# Tuning an antibody against ketosteroid isomerase

Target, a ketosteroid isomerase from Bacteroidota: MKSNIETIKELYQDFSKGDTNAIKEKFAPDIEWIQMKGFPNGGHHIGFDAILKNVFQNFGDNWTSWAATIDEYVDAGESVFAIGRYKGTYAKTGKSMTSDFAHRYVLKNGKITKFTQYTDTKLVAEVME

Starting antibody Fv, heavy and light variable domains: VH: QVQLVQSGAEVKKPGSSVKVSCKASGGTLRMSLVSWVRQAPGQGLEYLGWILPTRGVTKYNEKFKGRVTITADKSTSTAYMELSSLRSEDTAVYYCARSLIPYGSYNGMDYWGQGTMVTVSS VL: DVVMTQSPLSLPVTLGQPASISCRSSQSLVDDDGFTYLYWFQQRPGQSPRRLIYKVSDRASGVPDRFSGSGSGTDFTLKISRVEAEDVGVYYCMQDLDQLATFGQGTKLEIK

This is the structural model for those sequences.
Amino acid sequence: MKSNIETIKELYQDFSKGDTNAIKEKFAPDIEWIQMKGFPNGGHHIGFDAILKNVFQNFGDNWTSWAATIDEYVDAGESVFAIGRYKGTYAKTGKSMTSDFAHRYVLKNGKITKFTQYTDTKLVAEVME
Amino acid sequence: QVQLVQSGAEVKKPGSSVKVSCKASGGTLRMSLVSWVRQAPGQGLEYLGWILPTRGVTKYNEKFKGRVTITADKSTSTAYMELSSLRSEDTAVYYCARSLIPYGSYNGMDYWGQGTMVTVSS
Amino acid sequence: DVVMTQSPLSLPVTLGQPASISCRSSQSLVDDDGFTYLYWFQQRPGQSPRRLIYKVSDRASGVPDRFSGSGSGTDFTLKISRVEAEDVGVYYCMQDLDQLATFGQGTKLEIK
């Protein structure tokens, strides 16, 4: 049986491949995806379709590069934390940034039911000006 | 699964221009940076530049700046590379390649088109 | 421009034996943020290039685990633990530090 931490490690591989079907299969139908207030796509996004449109496509439409590198995974029972760093270059300005993050995933029955982003939103917002 | 399908081979005279197309089939060019790379016969790979189709932002290799123009049409999911003032040394296979901009990692040129042979001769 | 230099340029290998390809950049590929923009591509005879490795050591989808990448700073290595007949082709390293990529000269791997 696949552990929660293994599921999240695979999720980041799916993100890096753009494997939309594999990503969707890891989500509960009513997954709550919370981008930190002050982030460009900040707010709550419910369900895969909203996340795809408002989060993933936002990155792909407006950034000439965007990546998250994971430094550490922390098994916290029903939650998994992924600790890492964003790197991106904003298309309109050509400016690049890095920002540390923590991602919290809540899982139930092997499916992700909630995601919460914690990051320095000022570093991200500064490259958009 | 997206595939990149390029236009057919071309034979051109020196001094003319060529425009090569690269169409995303079975998908879209959203969340993608489209790069152009060429390979002269028996030679290595040479980078020309890229476009972000959603915003039209481009960047060019200085060697080709002024002769290369990269454009995209989102409605047809097609990118284009135009090379002007052709010389015999521009004879090469021209590739397009996609860099997906996914949440999670760096993805440099994860899918390549089949290549378009451009021959420049009298 | 960042110059990428590969060694060797020609690599004959006996089937089943390991192979190692070196790539050196003219400047560090490590940004102040700790990211390293180093990639490896394989071009089989008559085919388009195929990405093998991104971020120095991460294998692309569908790439066998006999391929591994390593290195840091300016010195990088692609290893094939056991060469198979299908591995014949030309291998390129590439840097993409400022989104204007440059490639090494290529290393032609042949079965002897």

The site on the target spans helical residues around F15 and from V55 to N62, a strand from T64 to T69, and another around K87. Antibody residues are marked heavy or light, and numbering runs sequentially along each chain. Every structure and binding outcome here is computed, not measured. Each design is compared with the incumbent, the best design so far.

## Design 1: heavy N107F

Heavy N107, in CDR-H3, hydrogen-bonds to the backbone of target S16. How does N107F affect the predicted favourability of binding?

Result: It goes down sharply, and the starting design remains the incumbent. The antibody can no longer be placed reliably on the target. Phenylalanine cannot supply the hydrogen bond, and its ring may be too large here.

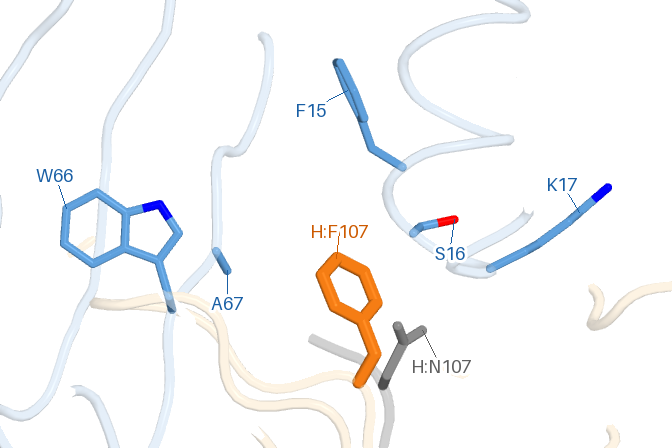
Heavy N107F laid onto the earlier pose, with the old side chain gray, the new one orange, and target residues including S16 and W66 blue. Dashes in these pictures mark polar contacts in a single prediction; a bond that most other predictions lack is treated as absent in the text.

## Design 2: heavy Y106F

Heavy Y106, in CDR-H3, rests against target A67. With Y106F, is predicted binding increased, decreased or unchanged?

Result: Essentially unchanged, so tyrosine stays. Phenylalanine still meets target A67, suggesting that the ring matters more than the hydroxyl. Heavy Y103 loses its hydrogen bonds to target Y86 and H103 at little apparent cost.

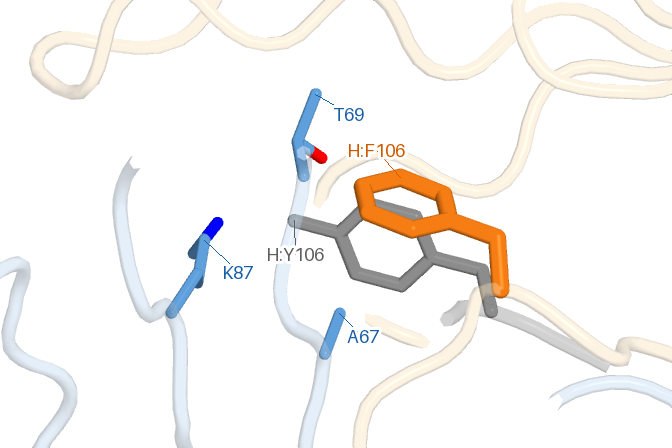
Heavy Y106F with target A67, T69 and K87.

## Design 3: heavy R30Y

Heavy R30, in CDR-H1, forms a salt bridge with target D61 and both touches and hydrogen-bonds to target Q57. Is R30Y positive, negative or null for predicted affinity?

Result: Negative, most likely, and the incumbent stands. No dependable binding pose emerges. A rigid aromatic ring may suit this polar patch poorly, though its shape cannot be separated here from the loss of charge.

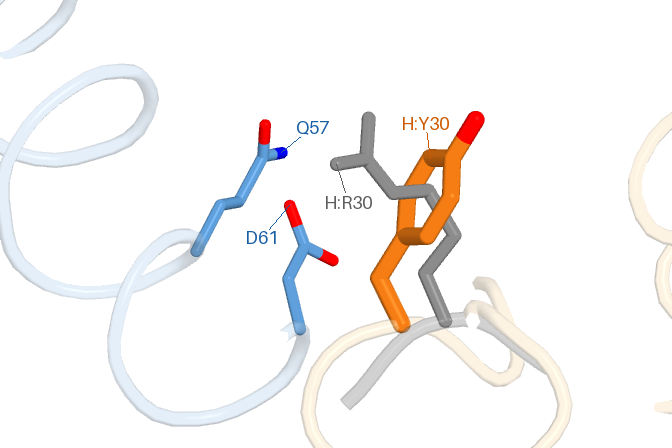
Heavy R30Y with target Q57 and D61.

## Design 4: heavy N107Q

This mutation lengthens the heavy-chain amide that bonds to the backbone of target S16. Is N107Q modelled as a better, worse or equivalent binder?

Result: A worse binder in the model, so asparagine stays. Glutamine keeps the bond, but heavy Y103 loses contact with target H103, while heavy S105 gains a backbone bond to target W66. The extra length probably shifts the loop. Together with N107F, this suggests little tolerance for a larger residue.

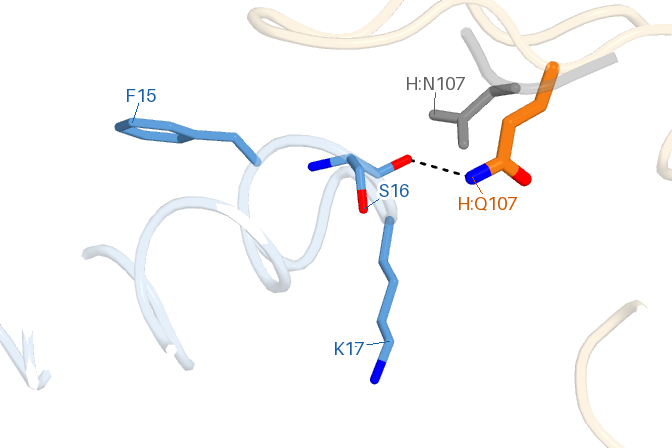
Heavy N107Q with target F15, S16 and K17.

## Design 5: light Q99R

Light Q99, in CDR-L3, lies against target T64 and hydrogen-bonds to its side chain and backbone. What does Q99R do to the computed favourability of binding?

Result: It goes down, and the mutation is dropped. Arginine only grazes target T64 and S65. An amide both donates and accepts hydrogen bonds, whereas the longer arginine side chain only donates, which may explain the mismatch.

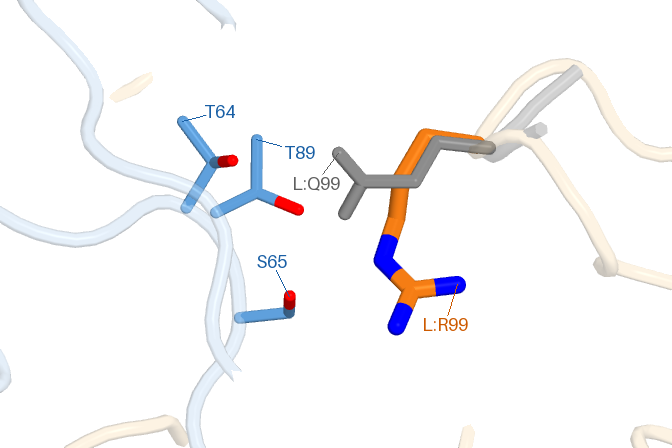
Light Q99R with target T64, S65 and T89.

## Design 6: light Q99Y

Tyrosine now replaces the same light-chain glutamine, the hydrogen-bonding partner of target T64. Does Q99Y leave expected binding increased, decreased or unchanged?

Result: Greatly decreased in the prediction, so glutamine stays. The complex is too uncertain for its contacts to be read. A bulky ring probably cannot reproduce the amide's fit against target T64.

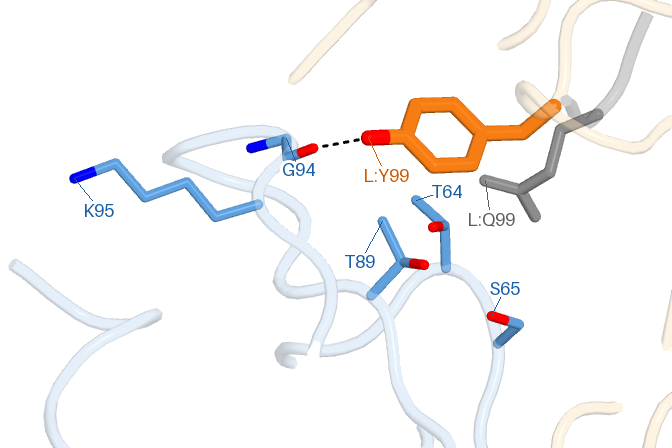
Light Q99Y with target T64, S65, T89, G94 and K95.

## Design 7: heavy L52H

Heavy L52, in CDR-H2, sits against target T64. Would you rate L52H positive, negative or null for predicted affinity?

Result: Positive, most likely, and this design becomes the incumbent. Histidine keeps the contact with target T64, adds D61, and hydrogen-bonds to the target backbone at G60 and W63. Its ring nitrogens appear to satisfy polar groups that leucine cannot. That seems to outweigh the hydrogen bonds lost by heavy T54 and Y103.

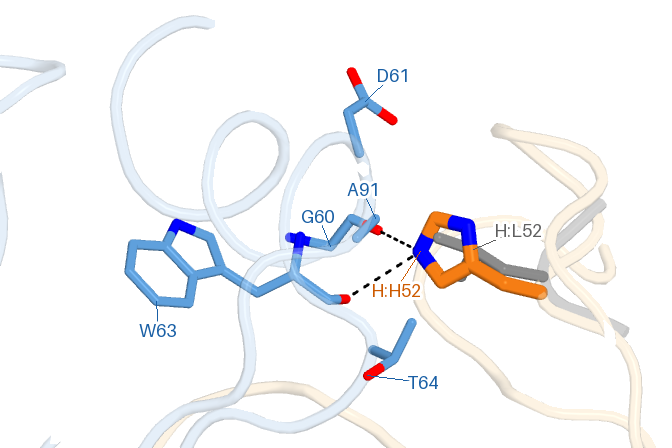
Heavy L52H with target G60, D61, W63 and T64.

## Design 8: heavy I101Y

Heavy I101, in CDR-H3, nestles against target G60, T64 and S65. Is I101Y predicted to give a better, worse or equivalent binder?

Result: A far worse binder by prediction, so isoleucine stays. The model settles on no trustworthy arrangement. Isoleucine lies close to small target residues, where a long aromatic side chain may have no room.

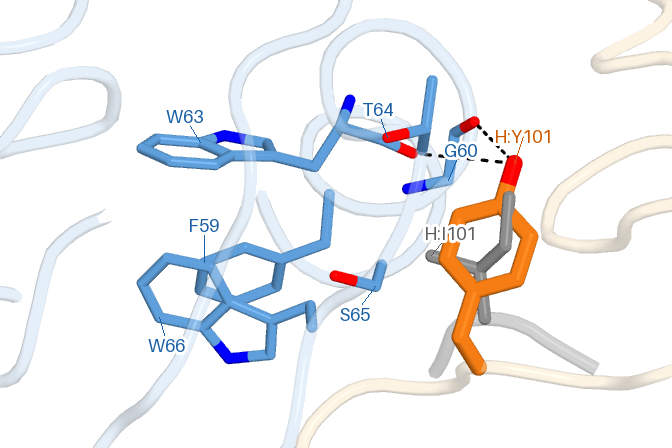
Heavy I101Y with target G60, T64, S65 and W66.

## Design 9: heavy G104L

Heavy G104, in CDR-H3, meets target A68 through a hydrogen bond between backbones. How does the modelled favourability of binding respond to G104L?

Result: It goes up, and G104L joins heavy L52H in the incumbent. Leucine packs against target Y12, F15, W66, A68 and Y86. The original bond survives, and heavy L104 and S105 both gain backbone bonds to target W66. Leucine probably fills an aromatic pocket that glycine leaves empty, and may also steady the loop.

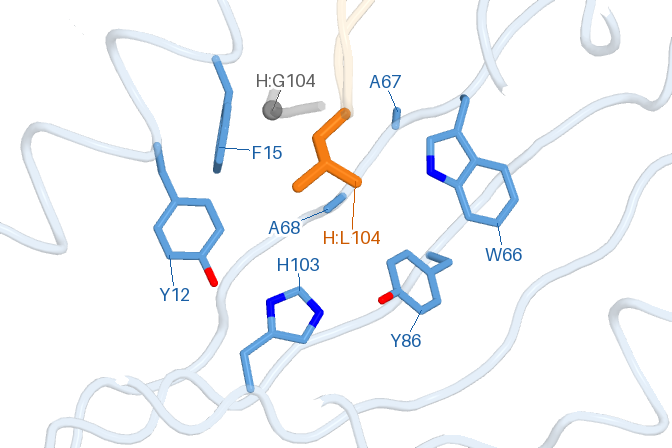
Heavy G104L with target Y12, F15, W66, A68 and Y86.

## Design 10: light F35L

In the incumbent, light F35 of CDR-L1 covers target A67 and A68. Is computed binding increased, decreased or unchanged by F35L?

Result: Decreased, so phenylalanine stays. Leucine touches target T69 instead, and heavy L104 loses its packing and backbone bond with target W66. The broad ring likely covers this strand better and may help position CDR-H3.

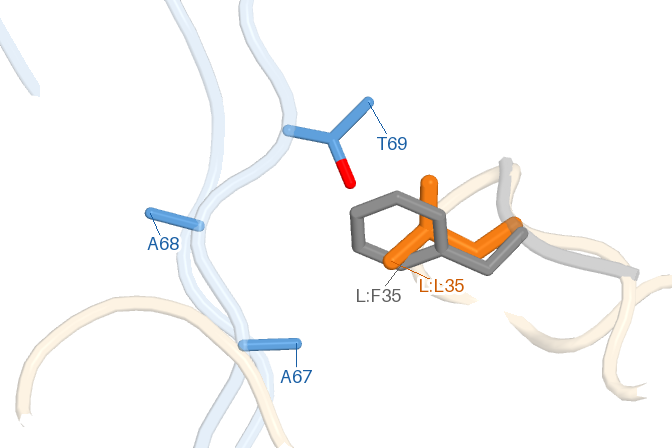
Light F35L with target A67, A68 and T69.

## Design 11: heavy S105Y

Heavy S105, in CDR-H3, touches target S16, hydrogen-bonds to its backbone, and pairs backbone to backbone with target W66. For expected affinity, is S105Y positive, negative or null?

Result: Negative, most likely, and the incumbent holds. Tyrosine retains the target S16 contact and W66 pairing but loses the bond to S16. Heavy Y103 also parts from target W33 and V55, so the added bulk may disturb the loop's seating.

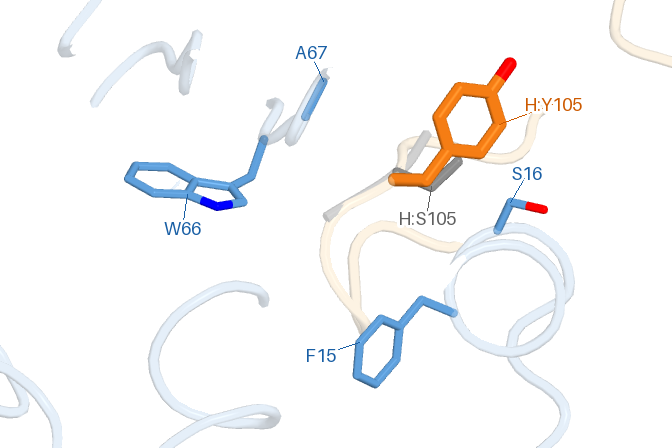
Heavy S105Y with target F15, S16, W66 and A67.

## Design 12: heavy Y103F

Heavy Y103, in CDR-H3, sits among target F15, W33, V55, F56, F59 and W66. Does Y103F make a better, worse or equivalent binder in the model?

Result: A worse predicted binder, so tyrosine stays. Phenylalanine keeps only target F15 and F56, and heavy L104 loses its hold on target Y12 and W66. The hydroxyl may help orient the ring, but it makes no hydrogen bond to the target in the incumbent, so the contacts do not fully explain its value.

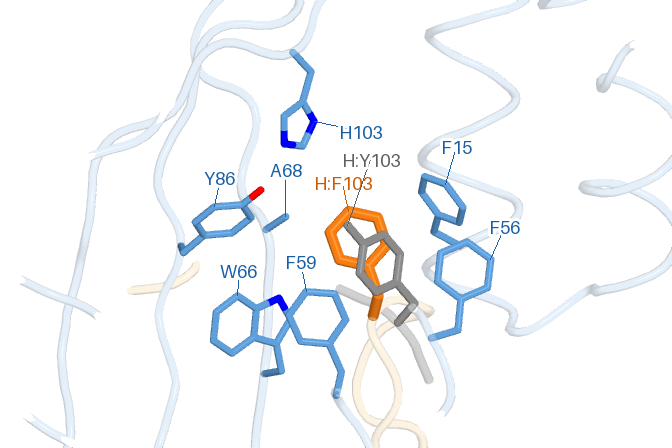
Heavy Y103F with target F15, F56, F59 and W66.

## Design 13: heavy P102L

Heavy P102, in CDR-H3, makes glancing contact with target F15, S16, G18 and W66. How is the predicted favourability of binding affected by P102L?

Result: It goes up, and P102L enters the incumbent. Leucine packs against target G18, F56 and Q57. Heavy Y106 gains a backbone bond to target S16, while heavy N107 loses its bond there and heavy L104 loses its bond to target A68. Leucine's longer nonpolar reach, perhaps helped by a freer backbone, appears to repay these losses.

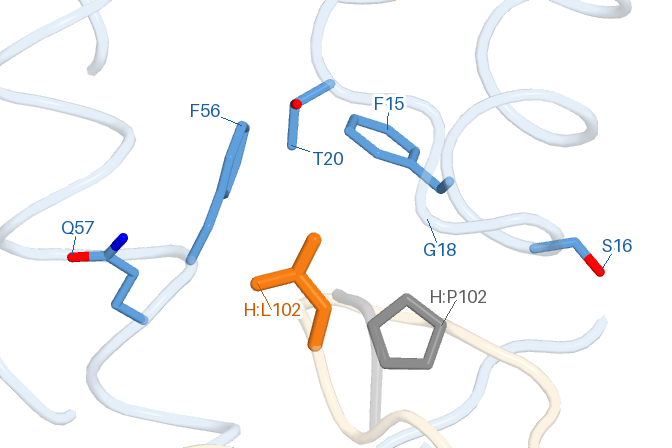
Heavy P102L with target F15, G18, F56 and Q57.

## Design 14: heavy R30T

Heavy R30 now touches only target D61, with which it keeps a salt bridge. After R30T, is modelled binding increased, decreased or unchanged?

Result: About unchanged, and arginine is retained. Threonine scarcely reaches target D61, so the salt bridge seems to add little in this background. The earlier result for heavy R30Y may therefore owe more to the ring than to lost charge.

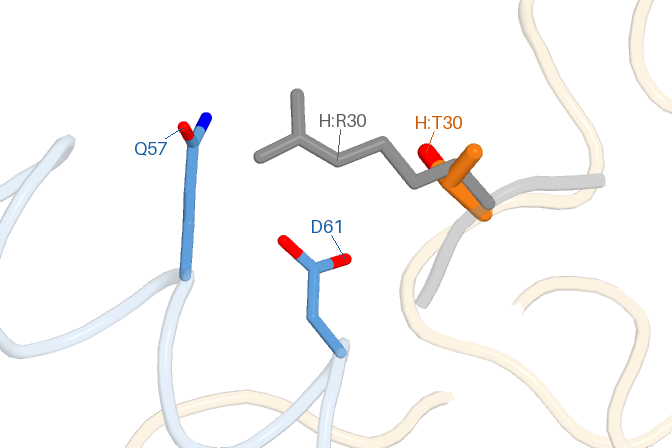
Heavy R30T with target Q57 and D61.

## The final design

The best design carries heavy L52H/P102L/G104L. It is predicted to bind far better than the starting antibody, with a confidently modelled interface.

Final sequence: VH: QVQLVQSGAEVKKPGSSVKVSCKASGGTLRMSLVSWVRQAPGQGLEYLGWIHPTRGVTKYNEKFKGRVTITADKSTSTAYMELSSLRSEDTAVYYCARSLILYLSYNGMDYWGQGTMVTVSS VL: DVVMTQSPLSLPVTLGQPASISCRSSQSLVDDDGFTYLYWFQQRPGQSPRRLIYKVSDRASGVPDRFSGSGSGTDFTLKISRVEAEDVGVYYCMQDLDQLATFGQGTKLEIK

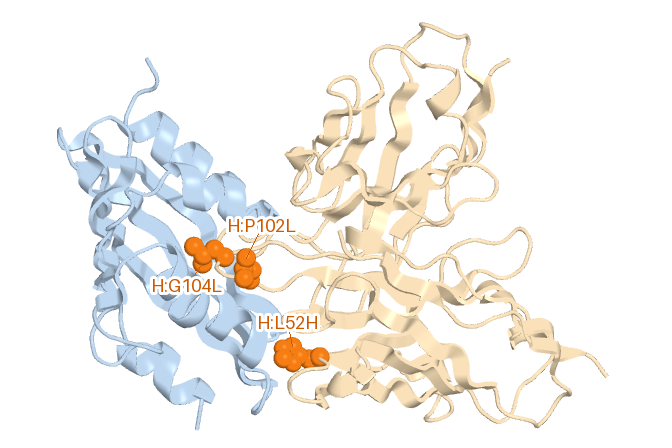
The final complex, with the target pale blue, the antibody pale orange and the side chains of heavy L52H/P102L/G104L as orange spheres.

## What this target wants

The predictions favour a CDR-H3 that fills the target's aromatic surface around F15, F56 and W66, with leucine at heavy 102 and 104 flanking tyrosine at heavy 103. Light F35 supplies a flat ring over the neighbouring strand.

Around this core, they favour polar side chains sized to reach the target backbone: histidine at heavy 52 for target G60 and W63, and glutamine at light 99 for target T64. Light D31 and D33 form salt bridges with target K87, though their contribution is untested. The heavy Y106 hydroxyl and heavy R30 charge appear to matter little.

The predictions disfavour the aromatic replacements tried at heavy 30, 101, 105 and 107 and light 99, as well as longer polar residues at the last two. Trimming heavy Y103 or light F35 also costs predicted affinity. Added bulk seems to pay where a nonpolar surface has room to receive it.